Interface mutations in a minibinder against L-fucose mutarotase

The target is L-fucose mutarotase, with this sequence: MLKGIPPIIQPDLLKILSEMGHGDAIVLADAHFPAESVGVRSHVIRYDGQPIEPLLDAVLQLIPLDQYTEHPVLLMDKVPGDTVDTPIWDRYRQVIDRHEPGKQAGIGMLERFAFYEEAGRSYCIVATGEQSQYANIIIRKGVIR

The starting minibinder has this sequence: SQRARDLAKYQRKQRILDQALHQPGVTWGDLRGMLPAYRRFYQLYMTNGPQADLDEAFRAFEEGFRAFEEEIRRRQ

Here is the predicted structure of the unmutated complex.
């Protein structure tokens, strides 16, 4: 463990976050996400047994959100006709508000396969054990100041 | 209703694509033959586009799916 680094951030993820340049993206993927099939050109690391919310909090302690894009945070929108509750989205907004006040209003929504396409362009996909539906989140790294 | 029938077609296409991505050895690139038709159907559905165009996009999706299945069989 390192001073100033959240313990949930293992050495492989710390390396990824350090390597990411301005505008590179990282995906925190729920347990249902096809990380290997989508992430052929991405680093894919596994955080089985970890939920996304505390991992998101830890990541945002280490990297800022991109300052030059309208939606540095993207979620997967529900397919038409799906009535599943997504309370985790509100928890994500609270985490983002805590780290970067106001940025929670700028979260973008992508249709499922548009999300897969964007995720496939990411630097890294973190495959988690998160069981909530529609819990996938894409984060674009900003300029460190 | 027509809206409900088109929703069922969308949901079926979404399930087919999603199941395909979970098959061993399948990658995002393997779906490229189906994705244009899927995206066109989605756009038409969300904007209440002409039914003839929706039906055409659905047929194109089915053709792409057949091509995908043939490609996967060749890899076996």
């Amino acid at each position: 463990m390192l001073k100033g680094i959240p313990p949930i951030i293992q050495p492989d993820l710390l390396k990824i976050l350090s390597e990411m340049g301005h505008g590179d993206a990282i995906v925190l993927a729920d347990a249902h996400f096809p990380a290997e099939s989508v992430g052929v050109r991405s680093h894919v690391i596994r955080y089985d047994g970890q939920p996304i919310e505390p991992l998101l909090d830890a990541v945002l302690q280490l990297i800022p959100l991109d300052q030059y894009t309208e939606h540095p945070v993207l979620l997967m929108d529900k397919v038409p006709g799906d009535t599943v509750d997504t309370p985790i989205w509100d928890r994500y907004r609270q985490v983002i508000d805590r780290h970067e006040p106001g940025k929670q209003a700028g979260i973008g929504m992508l249709e499922r396969f548009a999300f897969y396409e964007e995720a496939g362009r990411s630097y890294c996909i973190v495959a988690t054990g998160e069981q909530s539906q529609y819990a996938n989140i894409i984060i674009r790294k900003g300029v460190i100041r | 209703s027509q809206r409900a029938r088109d929703l069922a077609k969308y949901q079926r296409k979404q399930r087919i694509l999603d199941q395909a991505l979970h098959q061993p050895g399948v990658t995002w690139g393997d779906l490229r033959g189906m994705l244009p038709a899927y995206r066109r159907f989605y756009q038409l559905y969300m904007t209440n586009g002409p039914q003839a165009d929706l039906d055409e996009a659905f047929r194109a999706f089915e053709e792409g799916f057949r091509a995908f299945e043939e490609e996967i069989r060749r890899r076996q």

All the structures and outcomes described here are computational predictions, and none comes from an experiment.

The first step is V26A, at a binder loop residue whose backbone hydrogen-bonds to the target's S37. Relative to the starting design, the mutation makes the predicted interaction neither stronger nor weaker. The alanine has no lasting contact with the target, so the valine probably contributes little. The starting design remains the current lead.

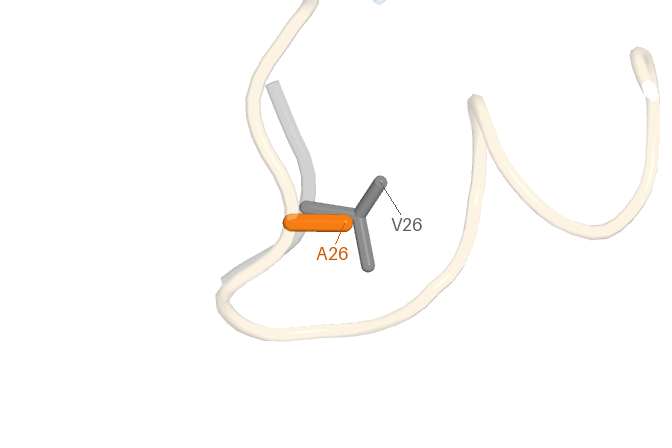
V26A, with the old binder laid onto the new pose, the old side chain gray and the new one orange; target residues, blue in close-ups, are too distant to appear here. Dashes in these pictures mark polar contacts in a single prediction; the discussion ignores those that don't recur across predictions.

Q14V changes a glutamine on the binder's first helix that lies against the target's V79, R112 and F113. The prediction is a large gain in binding. Valine touches only F113, so the benefit does not come from a wider contact. More likely, a compact nonpolar group suits this patch better than an amide that must shed water to fit. This variant becomes the current lead.

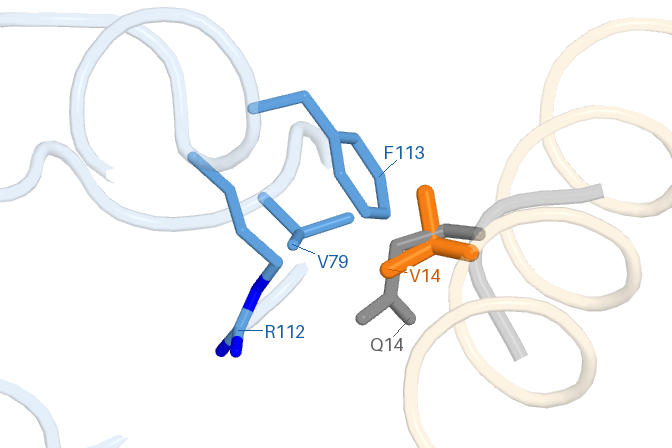
Q14V beside the target's V79, R112 and F113.

L7S replaces a first-helix leucine that rests on P80 in a target loop. Next to the current lead, the variant is predicted to bind worse. Serine hydrogen-bonds to the backbone of P80, but that bond, which competes with water, apparently does not repay the lost nonpolar contact with the proline ring.

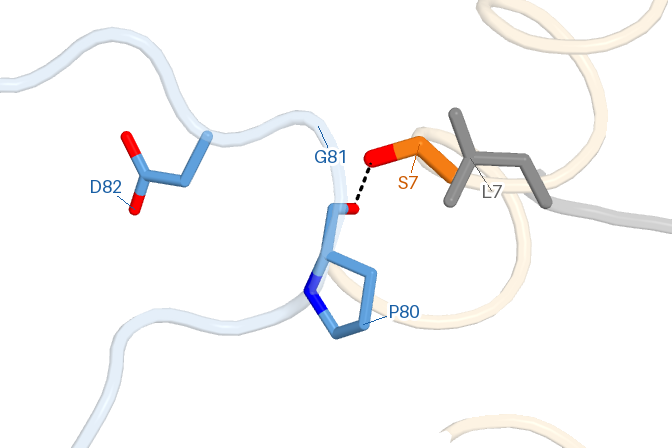
L7S with the target's P80, G81 and D82.

Y10R and W28A come together. The binder's Y10 covers the target's V79 and P80 and hydrogen-bonds to E111. Its W28, on the second helix, lies against the target's F113, Y116 and E117 and shares a main-chain hydrogen bond with S37. In the model, the pair appears highly detrimental to binding. Arginine only grazes P80, while alanine keeps the main-chain bond and meets the target's V38 but leaves the aromatic patch. Lost packing at either site could be responsible.

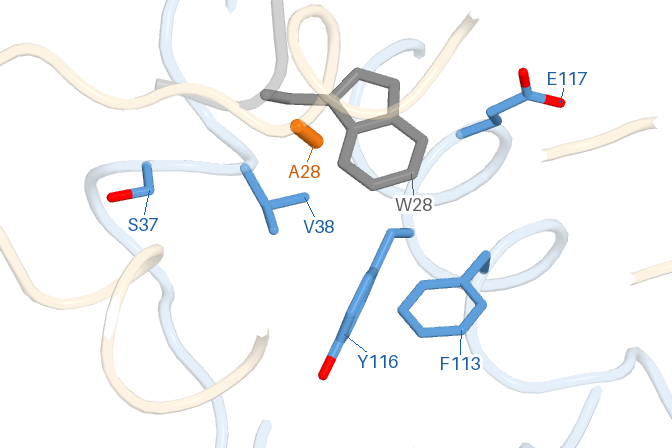
W28A with the target's S37, V38, F113, Y116 and E117.

L7D returns to the leucine over the target's P80. Predicted affinity decreases. Aspartate touches the target's G81 instead, and together with the serine result this suggests that the proline is best met by a nonpolar side chain.

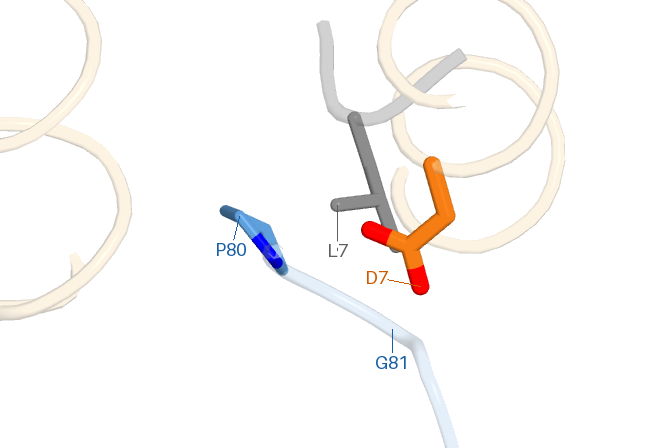
L7D near the target's P80 and G81.

H22Y alters a first-helix histidine that touches the target's P34 and hydrogen-bonds to the backbone of H32. Relative to the current lead, it weakens the modelled interaction. Tyrosine keeps both contacts and adds a hydrogen bond to the backbone of the target's F33, so the contacts do not explain the loss. Histidine stays.

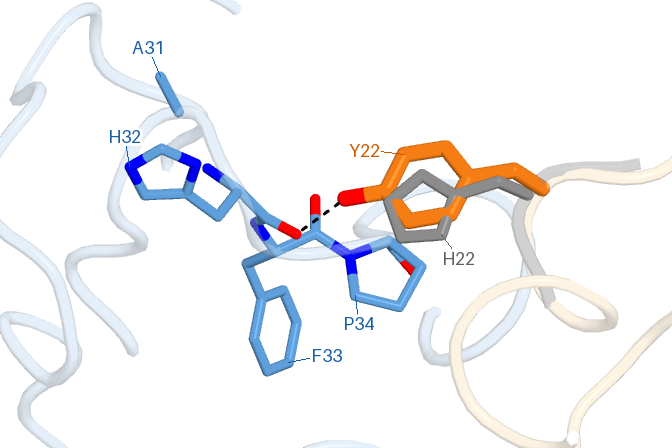
H22Y alongside the target's A31, H32, F33 and P34.

V14L enlarges the binder valine that sits on the target's F113. The computed result is a loss of binding. Leucine reaches the target's V79, R112 and F113, as glutamine did, and the binder's Y10 loses its hydrogen bond to the target's E111. Both longer side chains do worse than valine, so size or shape probably matters here along with hydrophobicity.

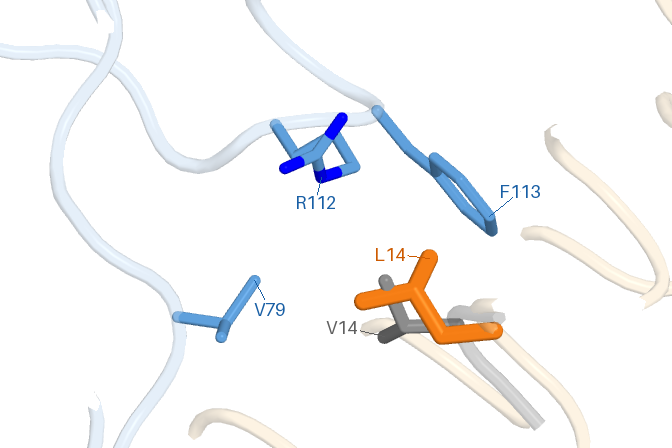
V14L among the target's V79, R112 and F113.

Y10L removes the tyrosine that spans the target's V79 and P80 and bonds to E111. Next to the current lead, this variant is expected to bind better. Leucine retains both nonpolar contacts. The binder's Q11 now hydrogen-bonds to the backbone of the target's G81, and its V14 and L31 reach the target's R112 and F113, respectively. Neither binder position 10 nor Y38 bonds to E111 any longer, which suggests that a closer fit outweighs those hydrogen bonds. Y10L is carried forward with Q14V.

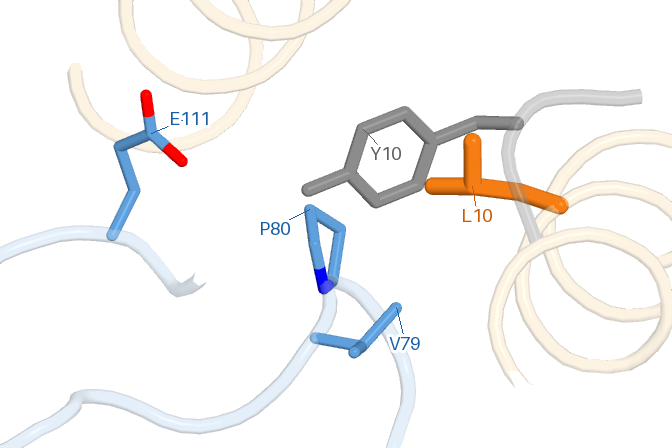
Y10L with the target's V79, P80 and E111.

The next step combines D18F and W28E. The binder's D18, on the first helix, forms a salt bridge with the target's R112 and a hydrogen bond with Y116, while its W28 covers the target's F113, Y116 and E117. The pair appears severely detrimental to predicted binding. The variant cannot be placed reliably on the target, so there are no new contacts to read. Removing the salt bridge and putting a carboxylate near E117 are both plausible costs.

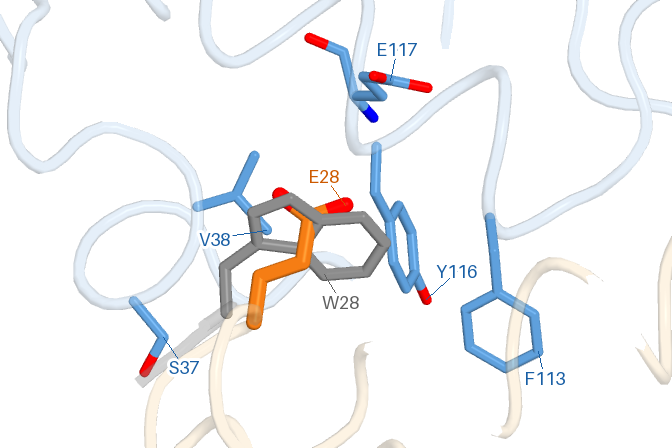
W28E, with the variant laid onto the earlier design's pose, near the target's S37, V38, F113, Y116 and E117.

L10Y and M46K change the leucine on the target's V79 and P80 and a third-helix methionine that just brushes the target's D77. Predicted affinity falls sharply. Tyrosine retains the leucine's partners, and lysine hardly reaches P80. The contacts gained earlier by the binder's Q11 and V14 disappear, as does a salt bridge from its R39 to the target's E111. Undoing Y10L presumably explains part of the drop, and the lysine may add to it.

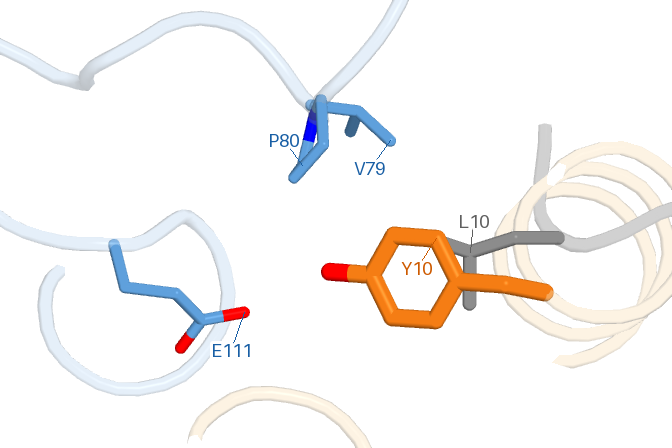
L10Y beside the target's V79, P80 and E111.

T27V affects a binder loop threonine in only marginal contact with the target's S37. It leaves the modelled interaction about as strong as that of the current lead. Valine meets the target's V40 and hydrogen bonds form elsewhere, but the binder's L10, Q11 and V14 each lose a contact. These changes may cancel, and the mutation is not kept.

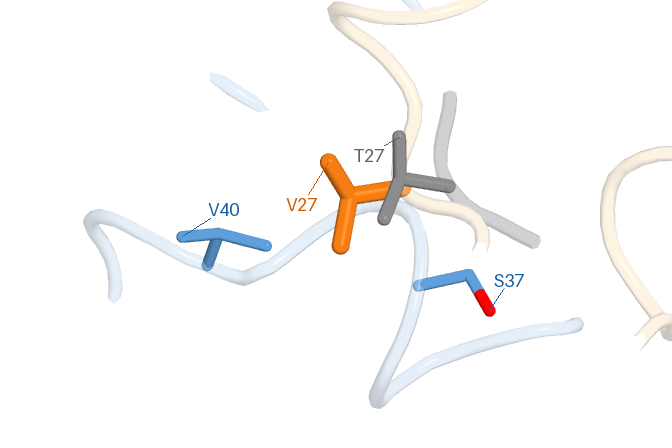
T27V with the target's S37 and V40.

Q11I and W28L are made together. The binder's Q11 hydrogen-bonds to the target backbone at P80 and G81, and its W28 still contacts the target's S37, F113, Y116 and E117. The prediction is a gain in binding. Isoleucine trades the hydrogen bonds for packing along the target's V79, G81 and D82. Leucine holds on to Y116 and E117 but gives up F113 and the main-chain bond to S37. Better packing on the loop may help, and tryptophan is apparently dispensable in this setting, but neither mutation is tested alone. Both enter the current lead.

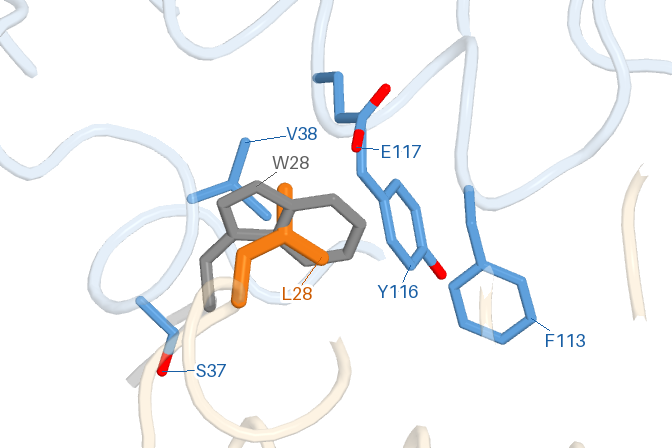
W28L with the target's S37, V38, F113, Y116 and E117.

L17I moves the branch point of a first-helix side chain that touches the target's F113. The variant is predicted to bind about as well as the current lead. Isoleucine meets the same ring, which seems to accept either shape from this position. Leucine is retained.

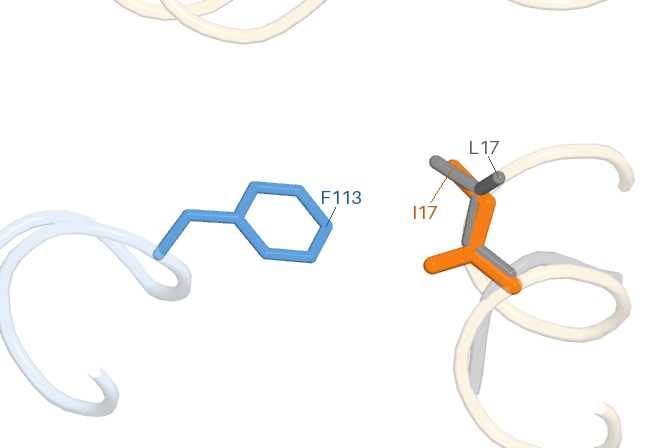
L17I next to the target's F113.

L10F and V26Y put aromatic rings in place of the leucine on the target's V79 and P80 and the valine whose backbone bonds to the target's S37. In the model, they appear strongly detrimental to binding. Both new residues preserve those contacts, but the binder's I11 comes off V79 and its V14 comes off the target's R112. A ring at position 10 may hold its neighbours away, which would fit the tyrosine results, though V26Y could share the blame.

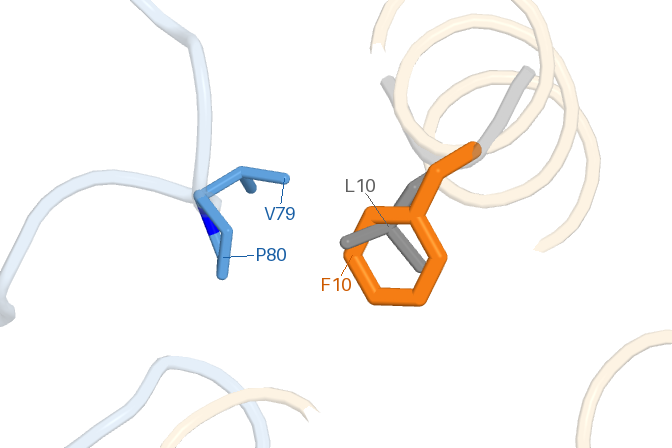
L10F against the target's V79 and P80.

L21V shortens a first-helix leucine that nestles among the target's P34, S37 and Y116 and bonds through its backbone to S37. Computed affinity decreases. Valine keeps P34 and the backbone bond but loses the packing against S37 and Y116, and the binder's L28 slips off the target's E117. Leucine's length is probably needed to bridge this site.

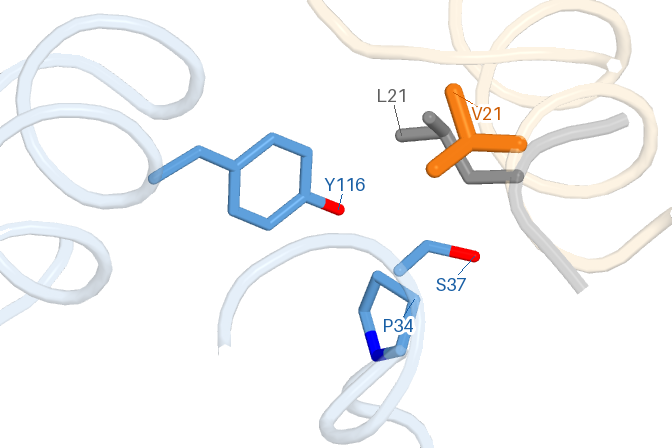
L21V with the target's P34, S37 and Y116.

L7D and D18L swap the chemistry of two binder positions, the leucine now lying on the target's P80 and G81 and the aspartate paired with the target's R112 and Y116. Relative to the current lead, they make the predicted interaction much weaker. The new aspartate finds no stable partner, while the new leucine touches the target's R112, F113 and Y116 without the salt bridge or hydrogen bond. The binder shifts, and its L10 and I11 lose contacts with the target loop. L7D was already unfavorable alone in an earlier lead, so the share owed to D18L is uncertain.

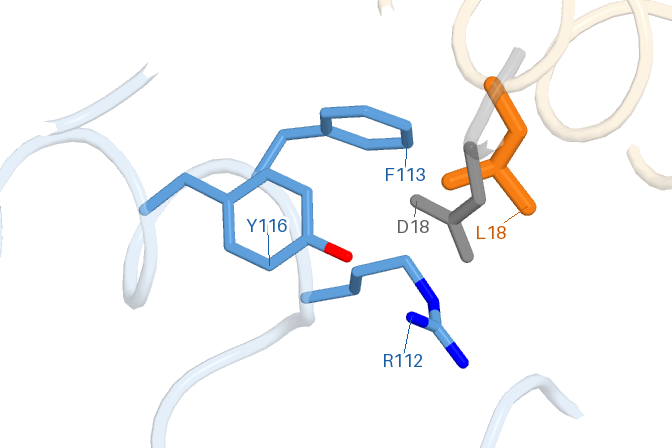
D18L with the target's R112, F113 and Y116.

L21T revisits the leucine between the target's P34, S37 and Y116. The computed result is a large loss of binding. Like valine, threonine keeps only P34 and the backbone bond to S37, and the binder's V14, D18 and H22 each lose a contact as well. Since threonine and valine are similar in size, polarity likely adds to the cost of shortening.

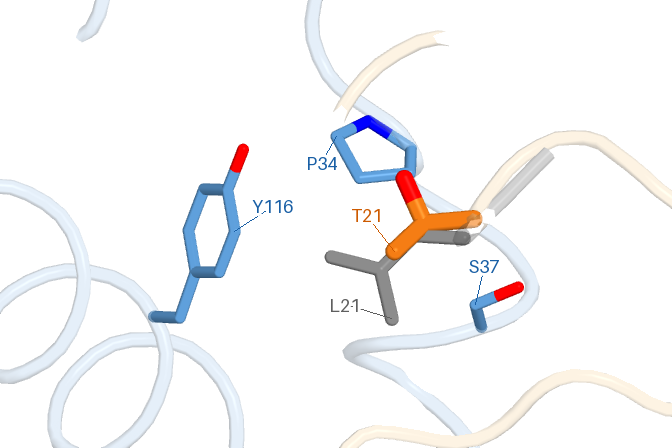
L21T among the target's P34, S37 and Y116.

R39G removes a third-helix arginine that forms salt bridges with the target's E111 and E117. The variant is expected to bind about as well as the current lead. Glycine scarcely contacts E111, so those bridges seem to give little net benefit, perhaps because water solvates the charges nearly as well. The current lead is unchanged.

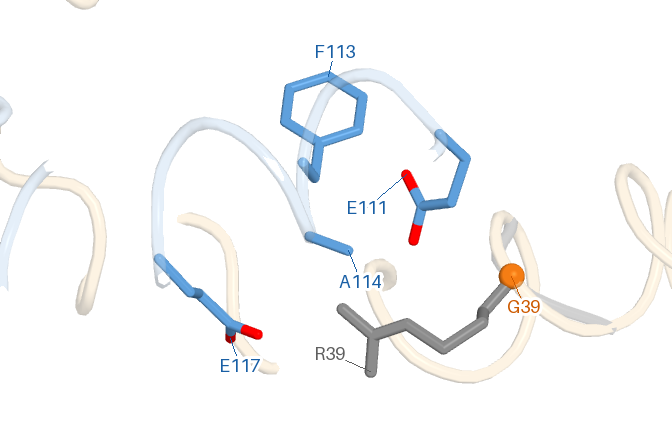
R39G near the target's E111, F113, A114 and E117.

The best design overall carries Y10L, Q11I, Q14V and W28L. It has a confidently modelled interface and is predicted to bind far better than the start. Its sequence is: SQRARDLAKLIRKVRILDQALHQPGVTLGDLRGMLPAYRRFYQLYMTNGPQADLDEAFRAFEEGFRAFEEEIRRRQ

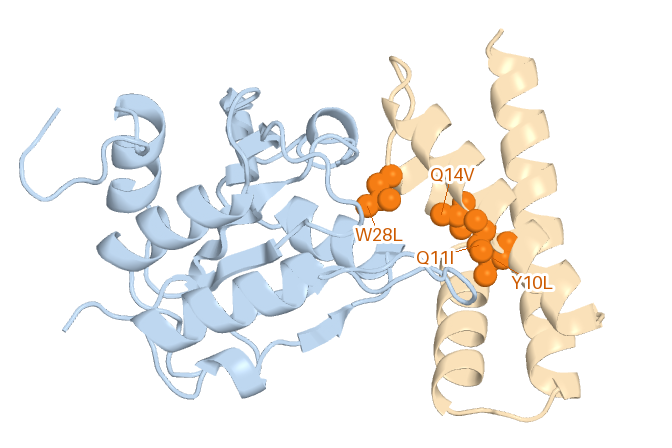
The whole final complex, with the target pale blue, the binder pale orange and the side chains that differ from the start shown as orange spheres.

Against this target, the predictions favor a first helix lined with aliphatic side chains of well-matched size. The binder's L7, L10 and I11 cover the target loop from V79 to D82. A compact valine at binder position 14 and leucine or isoleucine at 17 meet the target's F113, and leucine at 21 spans the target's P34, S37 and Y116. Histidine is preferred to tyrosine at binder position 22. Aspartate at 18, facing the target's R112, and a sizeable hydrophobic residue at 28, over the target's Y116, also look worth keeping, though that evidence comes only from paired mutations. The binder's Y38, F41, Y42 and Y45 add contacts from the third helix but are untested.

The predictions disfavor small polar or acidic residues at binder position 7, aromatic rings at 10, longer side chains at 14, and shorter ones at 21, especially if polar. They tolerate the single mutations tried at 26, 27 and 39. On the whole, they reward snug nonpolar packing more consistently than additional hydrogen bonds or salt bridges.